Scientist: The target is a molybdopterin-binding protein from Eggerthellaceae.

Target sequence: MLPMQFGTVGKEMVFEGYATDYDRAITAVQFSIDGGVSWTTYETPGATSDKLVHWRFAYTPKAPGEFRLLVRSVNDRGQASPTPDGVSFFVEEEDASAE

Starting minibinder: PLYISNIFFPGLGIDEELRRVIDEMVDEYEELRRRYGRRARELVRELFEEYADYLRENYPEVEVEFEEDEDEDGDYESERLYVRRRPQ

Predicted structure:
């Protein structure tokens, strides 16, 4: 489990890393910010099993609160990694002094 | 069973020196795979462990973990190397 990150409503956050399925090529990397209910898919055409796939996800929060980014890979058999990795982040409003 | 290995380093994109170290590891990984194909698995594990040790020794602000996981059903095994900034 990765440590919690902090963000601000309206300010872009960037996450990145690498993925591989060692024996099989990665064909997509998928991201979720709603606990795995919906997924955004980024295809990785041309990826091969012998290279690490660099992924990057940019997100601009629309509301304050606590969120979790889930990341998983999809291999060339259409199988998604069964245990998505994740990072929690907390988002604050721009005007924290209003409290 | 399928093997899924992931490397995650959120927050590293702003540290040019650390990114260069990770780029070197990635280059070495790809060379091992090119040279030995599927038989590189143990060499890749050793590479990740060597880089984990190097990062721990030279970058105290960075937390490095190497994990091996198996899902609850036993269908998948994964190896994960995490490199991330330590929380304050």

All structures and outcomes here are computed predictions, not measurements.

What do V26M in the binder's first helix and R38H in its second do together?

Colleague: They are predicted to destabilize the complex. Valine rests against target Y18 and L52, while methionine keeps only Y18. Histidine packs against target Y22, which arginine only grazes. The binder also shifts, and neither replacement can be blamed alone.

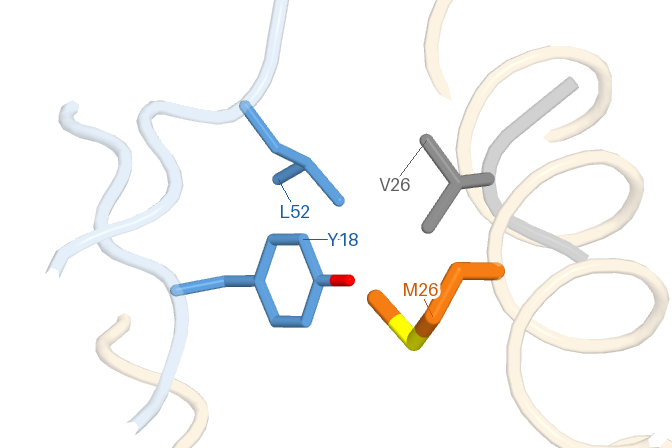
V26M beside target Y18 and L52, with the old side chain gray, the new one orange and target residues blue. In every panel, a dashed line is a polar contact in that particular model; the text follows the consensus of the predictions, so the two can differ.

Scientist: What about Y29F, in the first helix?

Colleague: It is predicted to be tolerated, without benefit, so the starting design remains the current lead. The ring keeps target L52 and adds T20 and Y22. The hydroxyl seems dispensable.

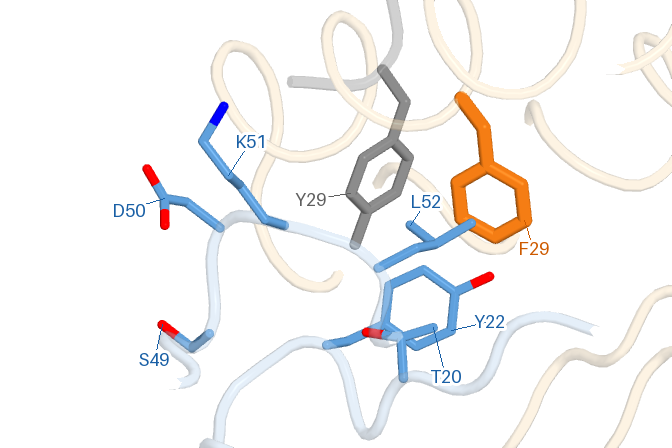
Y29F with target T20, Y22 and L52.

Scientist: And R84L, in the third strand?

Colleague: Predicted affinity is higher, and this variant becomes the current lead. Leucine retains arginine's contacts with target L2 and P3 and adds Q5 and V87. A branched hydrocarbon probably suits this largely nonpolar patch better than a long, charged side chain.

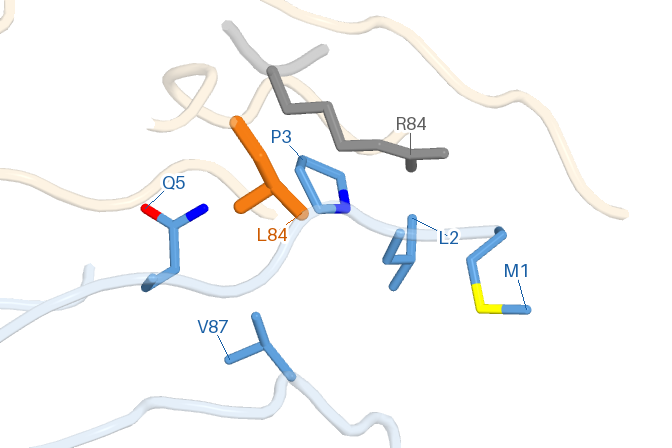
R84L among target L2, P3, Q5 and V87.

Scientist: How does R80K fare on the same strand?

Colleague: The predicted effect is neutral, so arginine stays. Lysine preserves the salt bridge to target D85 but loses a hydrogen bond to the backbone of target T83, which apparently matters little.

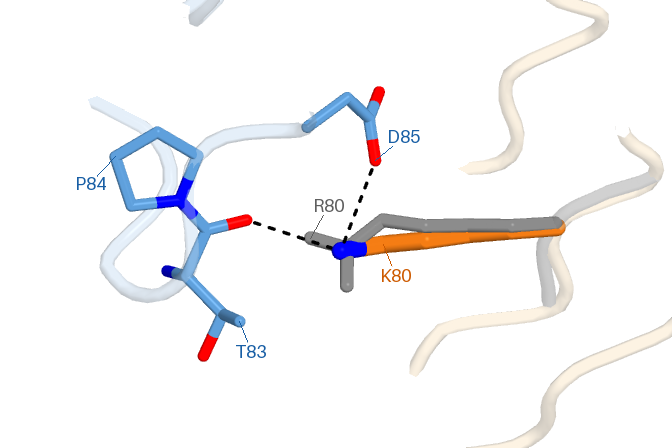
R80K near target T83, P84 and D85.

Scientist: What happens with L84P?

Colleague: It is predicted to be damaging. Leucine's packing against target L2, P3, Q5 and V87 disappears, proline finds no lasting contact, and the binder shifts. Lacking a backbone NH, proline may also distort the strand.

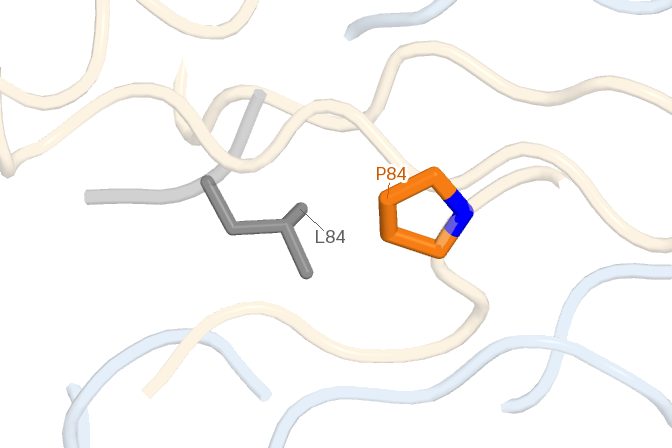
L84P, with the old binder superimposed on the new pose.

Scientist: And E30D, in the first helix?

Colleague: That is predicted to stabilize the complex, and it joins R84L in the current lead. Aspartate keeps the contact with target K51 and the hydrogen bond to the target's L52 backbone, though it stops packing against L52. The shorter acid may let its neighbours settle closer, since binder Y29 now meets target K51 and binder R33 meets target D50.

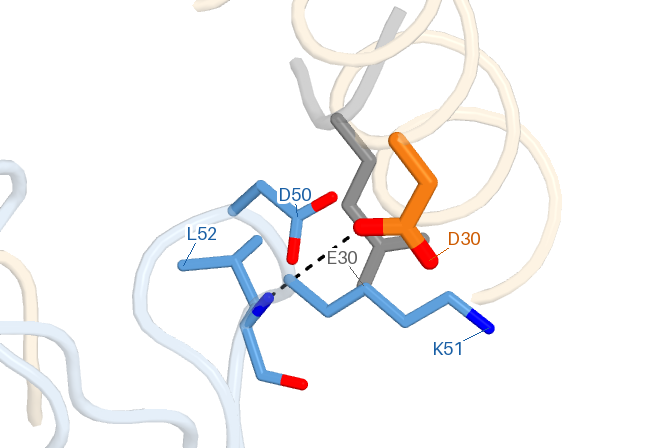
E30D beside target D50, K51 and L52.

Scientist: What does V83I do in the third strand?

Colleague: Predicted affinity is essentially unchanged, and valine stays. Neither side chain makes a persistent contact with the target.

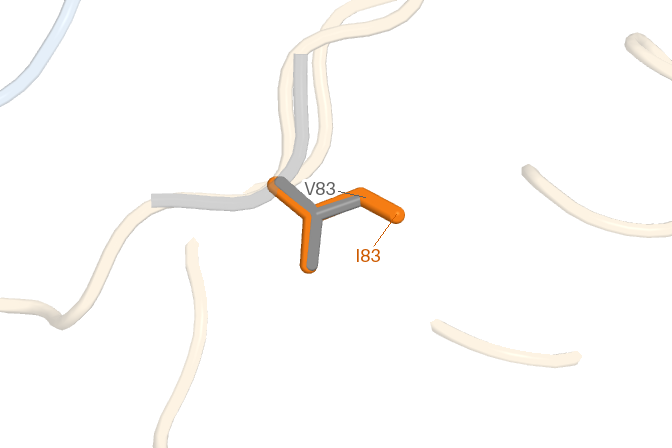
V83I, with no target residue close enough to show.

Scientist: How about V26M with R33Y, both in the first helix?

Colleague: The predicted effect is strongly negative. Arginine hydrogen-bonds to the backbone of target Y22 and S49 and lies against Y22 and D50, whereas tyrosine retains only the Y22 packing. Methionine again loses target L52. The missing hydrogen bonds are a plausible cost, but neither replacement is tested alone.

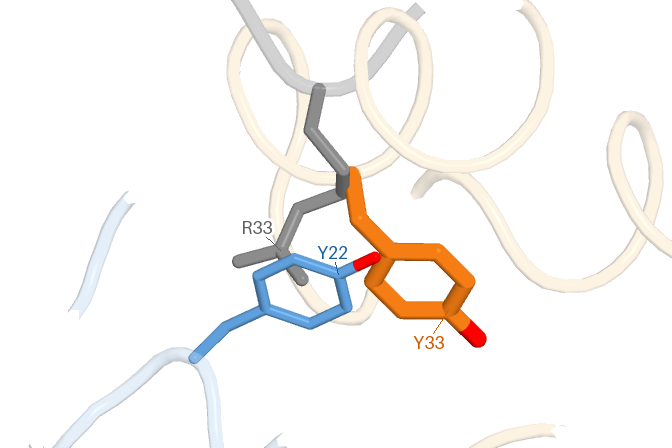
R33Y near target Y22, with the old binder overlaid on the new pose.

Scientist: And L2A, in the binder's first strand?

Colleague: Predicted affinity is lower. Leucine only brushes target T20 and D21, and alanine only brushes D21 and Y22, so the direct contacts explain little. The cost may be indirect, as the first helix rearranges its contacts with target K51 and L52.

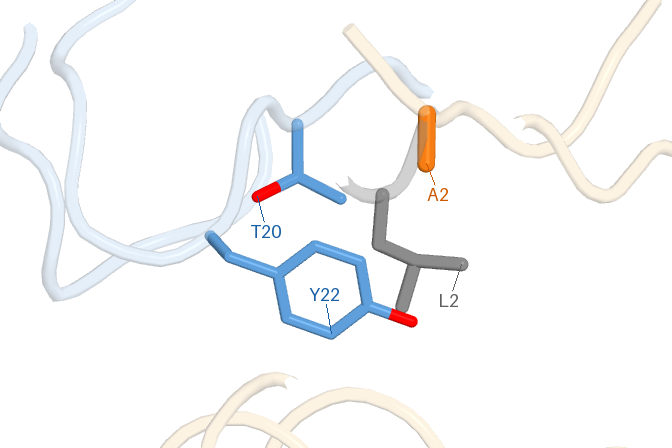
L2A with target T20 and Y22.

Scientist: What comes of L84E?

Colleague: It is predicted to destabilize the complex. Glutamate keeps target P3 and hydrogen-bonds to Q5, but gives up target L2 and V87. That bond probably cannot repay the lost nonpolar packing.

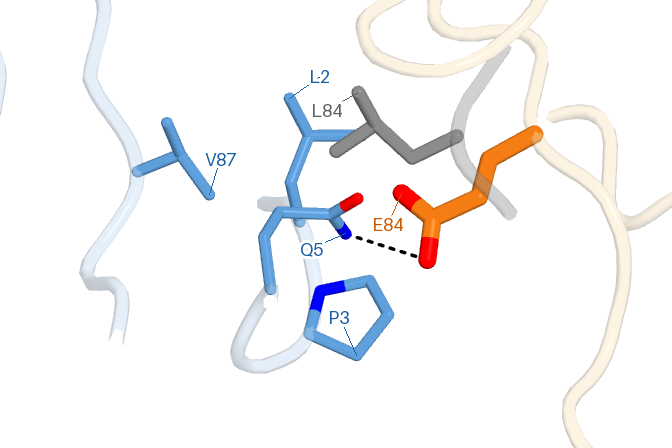
L84E among target L2, P3, Q5 and V87.

Scientist: And D30M, back in the first helix?

Colleague: This replacement is predicted to be severely damaging. Methionine lies against target K51 and L52 but loses the hydrogen bond to the L52 backbone, and binder R41 loses its backbone bond to target Y22. Packing seems a poor substitute for an acid beside this loop.

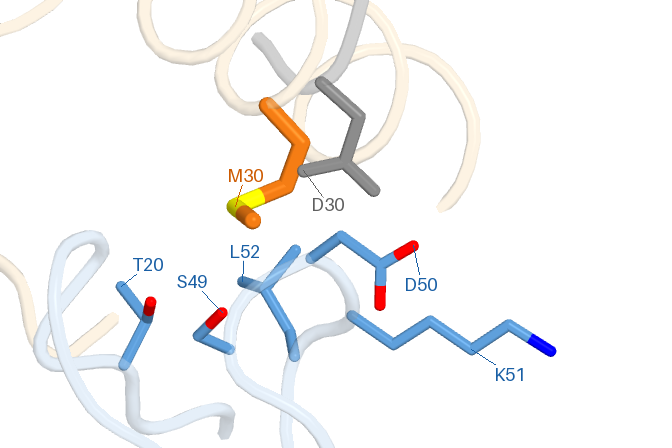
D30M near target D50, K51 and L52, with the old binder overlaid on the new pose.

Scientist: What about L12S, in the loop after the first strand?

Colleague: The predicted effect is negative. Leucine hardly reaches target V14, while serine packs against it and hydrogen-bonds to its backbone. These added contacts do not explain the result.

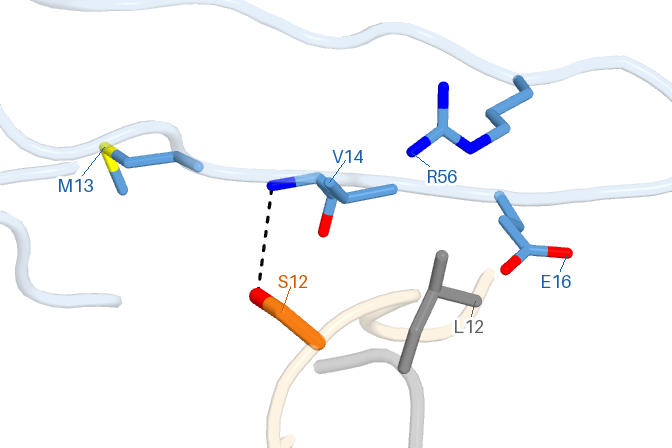
L12S beside target M13, V14 and E16.

Scientist: How does Y29H compare with the current lead?

Colleague: Its predicted affinity is lower. Histidine keeps target L52 but loses K51, and binder R38 and R41 lose their backbone hydrogen bonds to target Y22. Since phenylalanine is tolerated, this position may prefer a larger, less polar ring than histidine's.

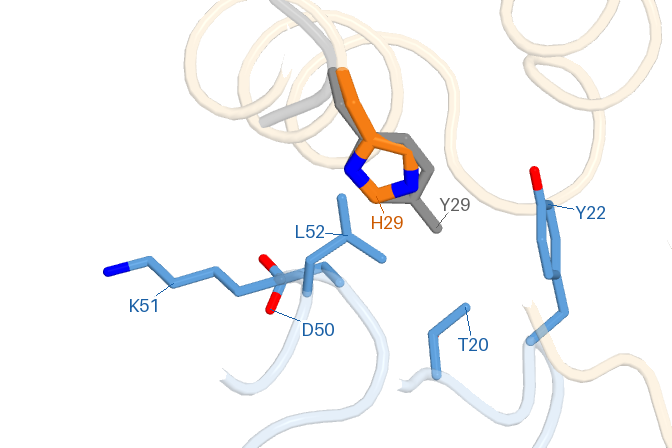
Y29H with target Y22, K51 and L52.

Scientist: And L2R with S5V, both in the binder's first strand?

Colleague: The pair is predicted to be advantageous, and both enter the current lead. Arginine turns a glancing contact with target D21 into a salt bridge. Position 5 trades serine's hydrogen bond to target D85 for packing and backbone pairing with target T20, consistent with valine's preference for strands. Binder D30 loses its contacts with target K51 and L52, so those appear dispensable in this variant. The credit cannot be divided between the replacements.

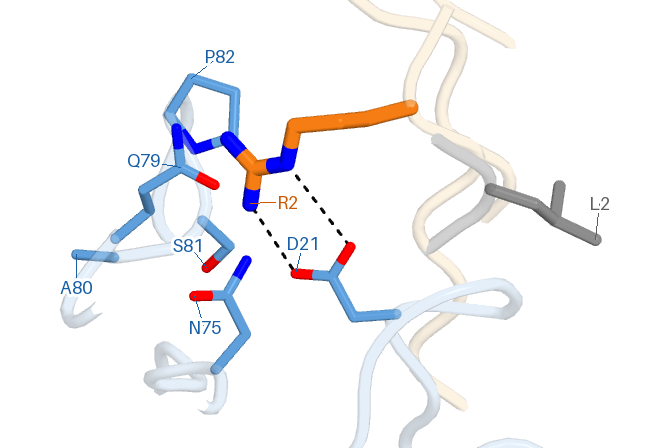
L2R near target D21, Q79 and S81, with the old binder overlaid on the new pose.

Scientist: What does F8M do on that strand?

Colleague: The predicted effect is positive, making this the current lead. Methionine keeps target W55, V71 and V87, leaves the charged D85, and reaches F15 and L69. Its flexible chain may fit this hydrophobic pocket better than a rigid ring. Backbone pairing also extends, joining binder Y3 to target Y22 and binder G11 to target V14.

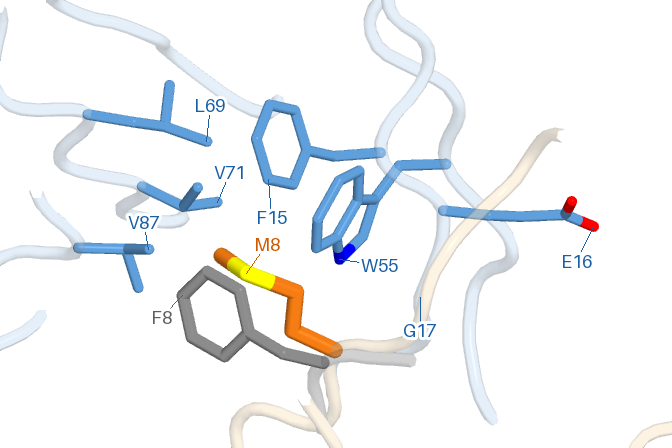
F8M among target F15, W55, L69, V71 and V87.

Scientist: And L84F?

Colleague: It is predicted to be damaging, so leucine stays. Phenylalanine holds target L2 and P3 but loses Q5 and V87, suggesting that shape matters here as well as hydrophobicity.

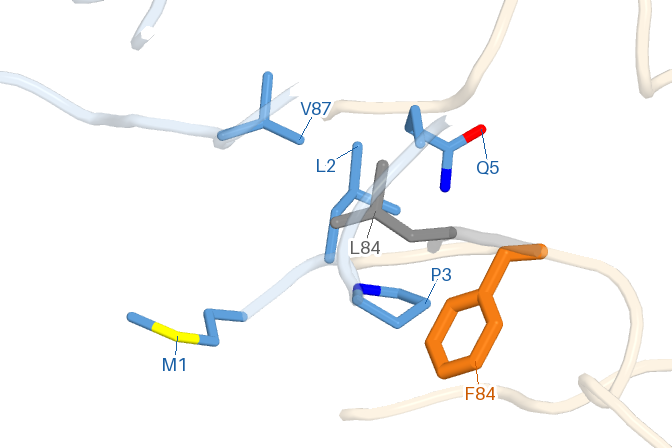
L84F with target L2, P3, Q5 and V87.

Scientist: Which design comes out best overall?

Colleague: The one carrying L2R, S5V, F8M, E30D and R84L. Its predicted affinity is far higher than the starting design's, and its interface is modelled with confidence.

Final sequence: PRYIVNIMFPGLGIDEELRRVIDEMVDEYDELRRRYGRRARELVRELFEEYADYLRENYPEVEVEFEEDEDEDGDYESERLYVLRRPQ

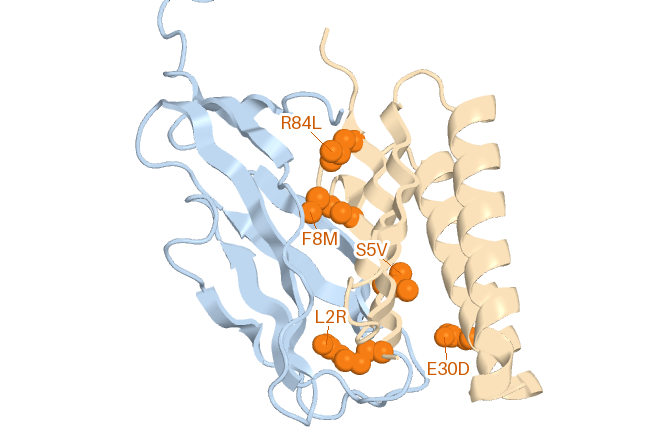
The final complex, with the target pale blue, the binder pale orange and side chains that differ from the start as orange spheres.

Scientist: So what does this target want from a binder?

Colleague: The predictions favor a first strand and adjoining loop that pair with the target's backbone from V14 to Y22. Along that strand, they favor flexible, hydrophobic methionine at position 8 for the pocket around target W55, and the combination of arginine at 2 facing target D21 with valine at 5 against target T20. On the third strand, leucine at 84 best covers target L2, P3, Q5 and V87.

In the first helix, they favor tyrosine or phenylalanine at 29 and a short acid at 30. The best design also retains valine at 26 against target Y18 and L52, and arginine at 33 bonding to the target's backbone, though these two are only changed in paired replacements.

The predictions argue against proline, a charge or phenylalanine at binder position 84, methionine at 30, histidine at 29, alanine at 2 and serine at 12, and against both pairs containing V26M. Extra contacts alone do not guarantee higher predicted affinity, so each side chain should match the shape and polarity of the patch it faces.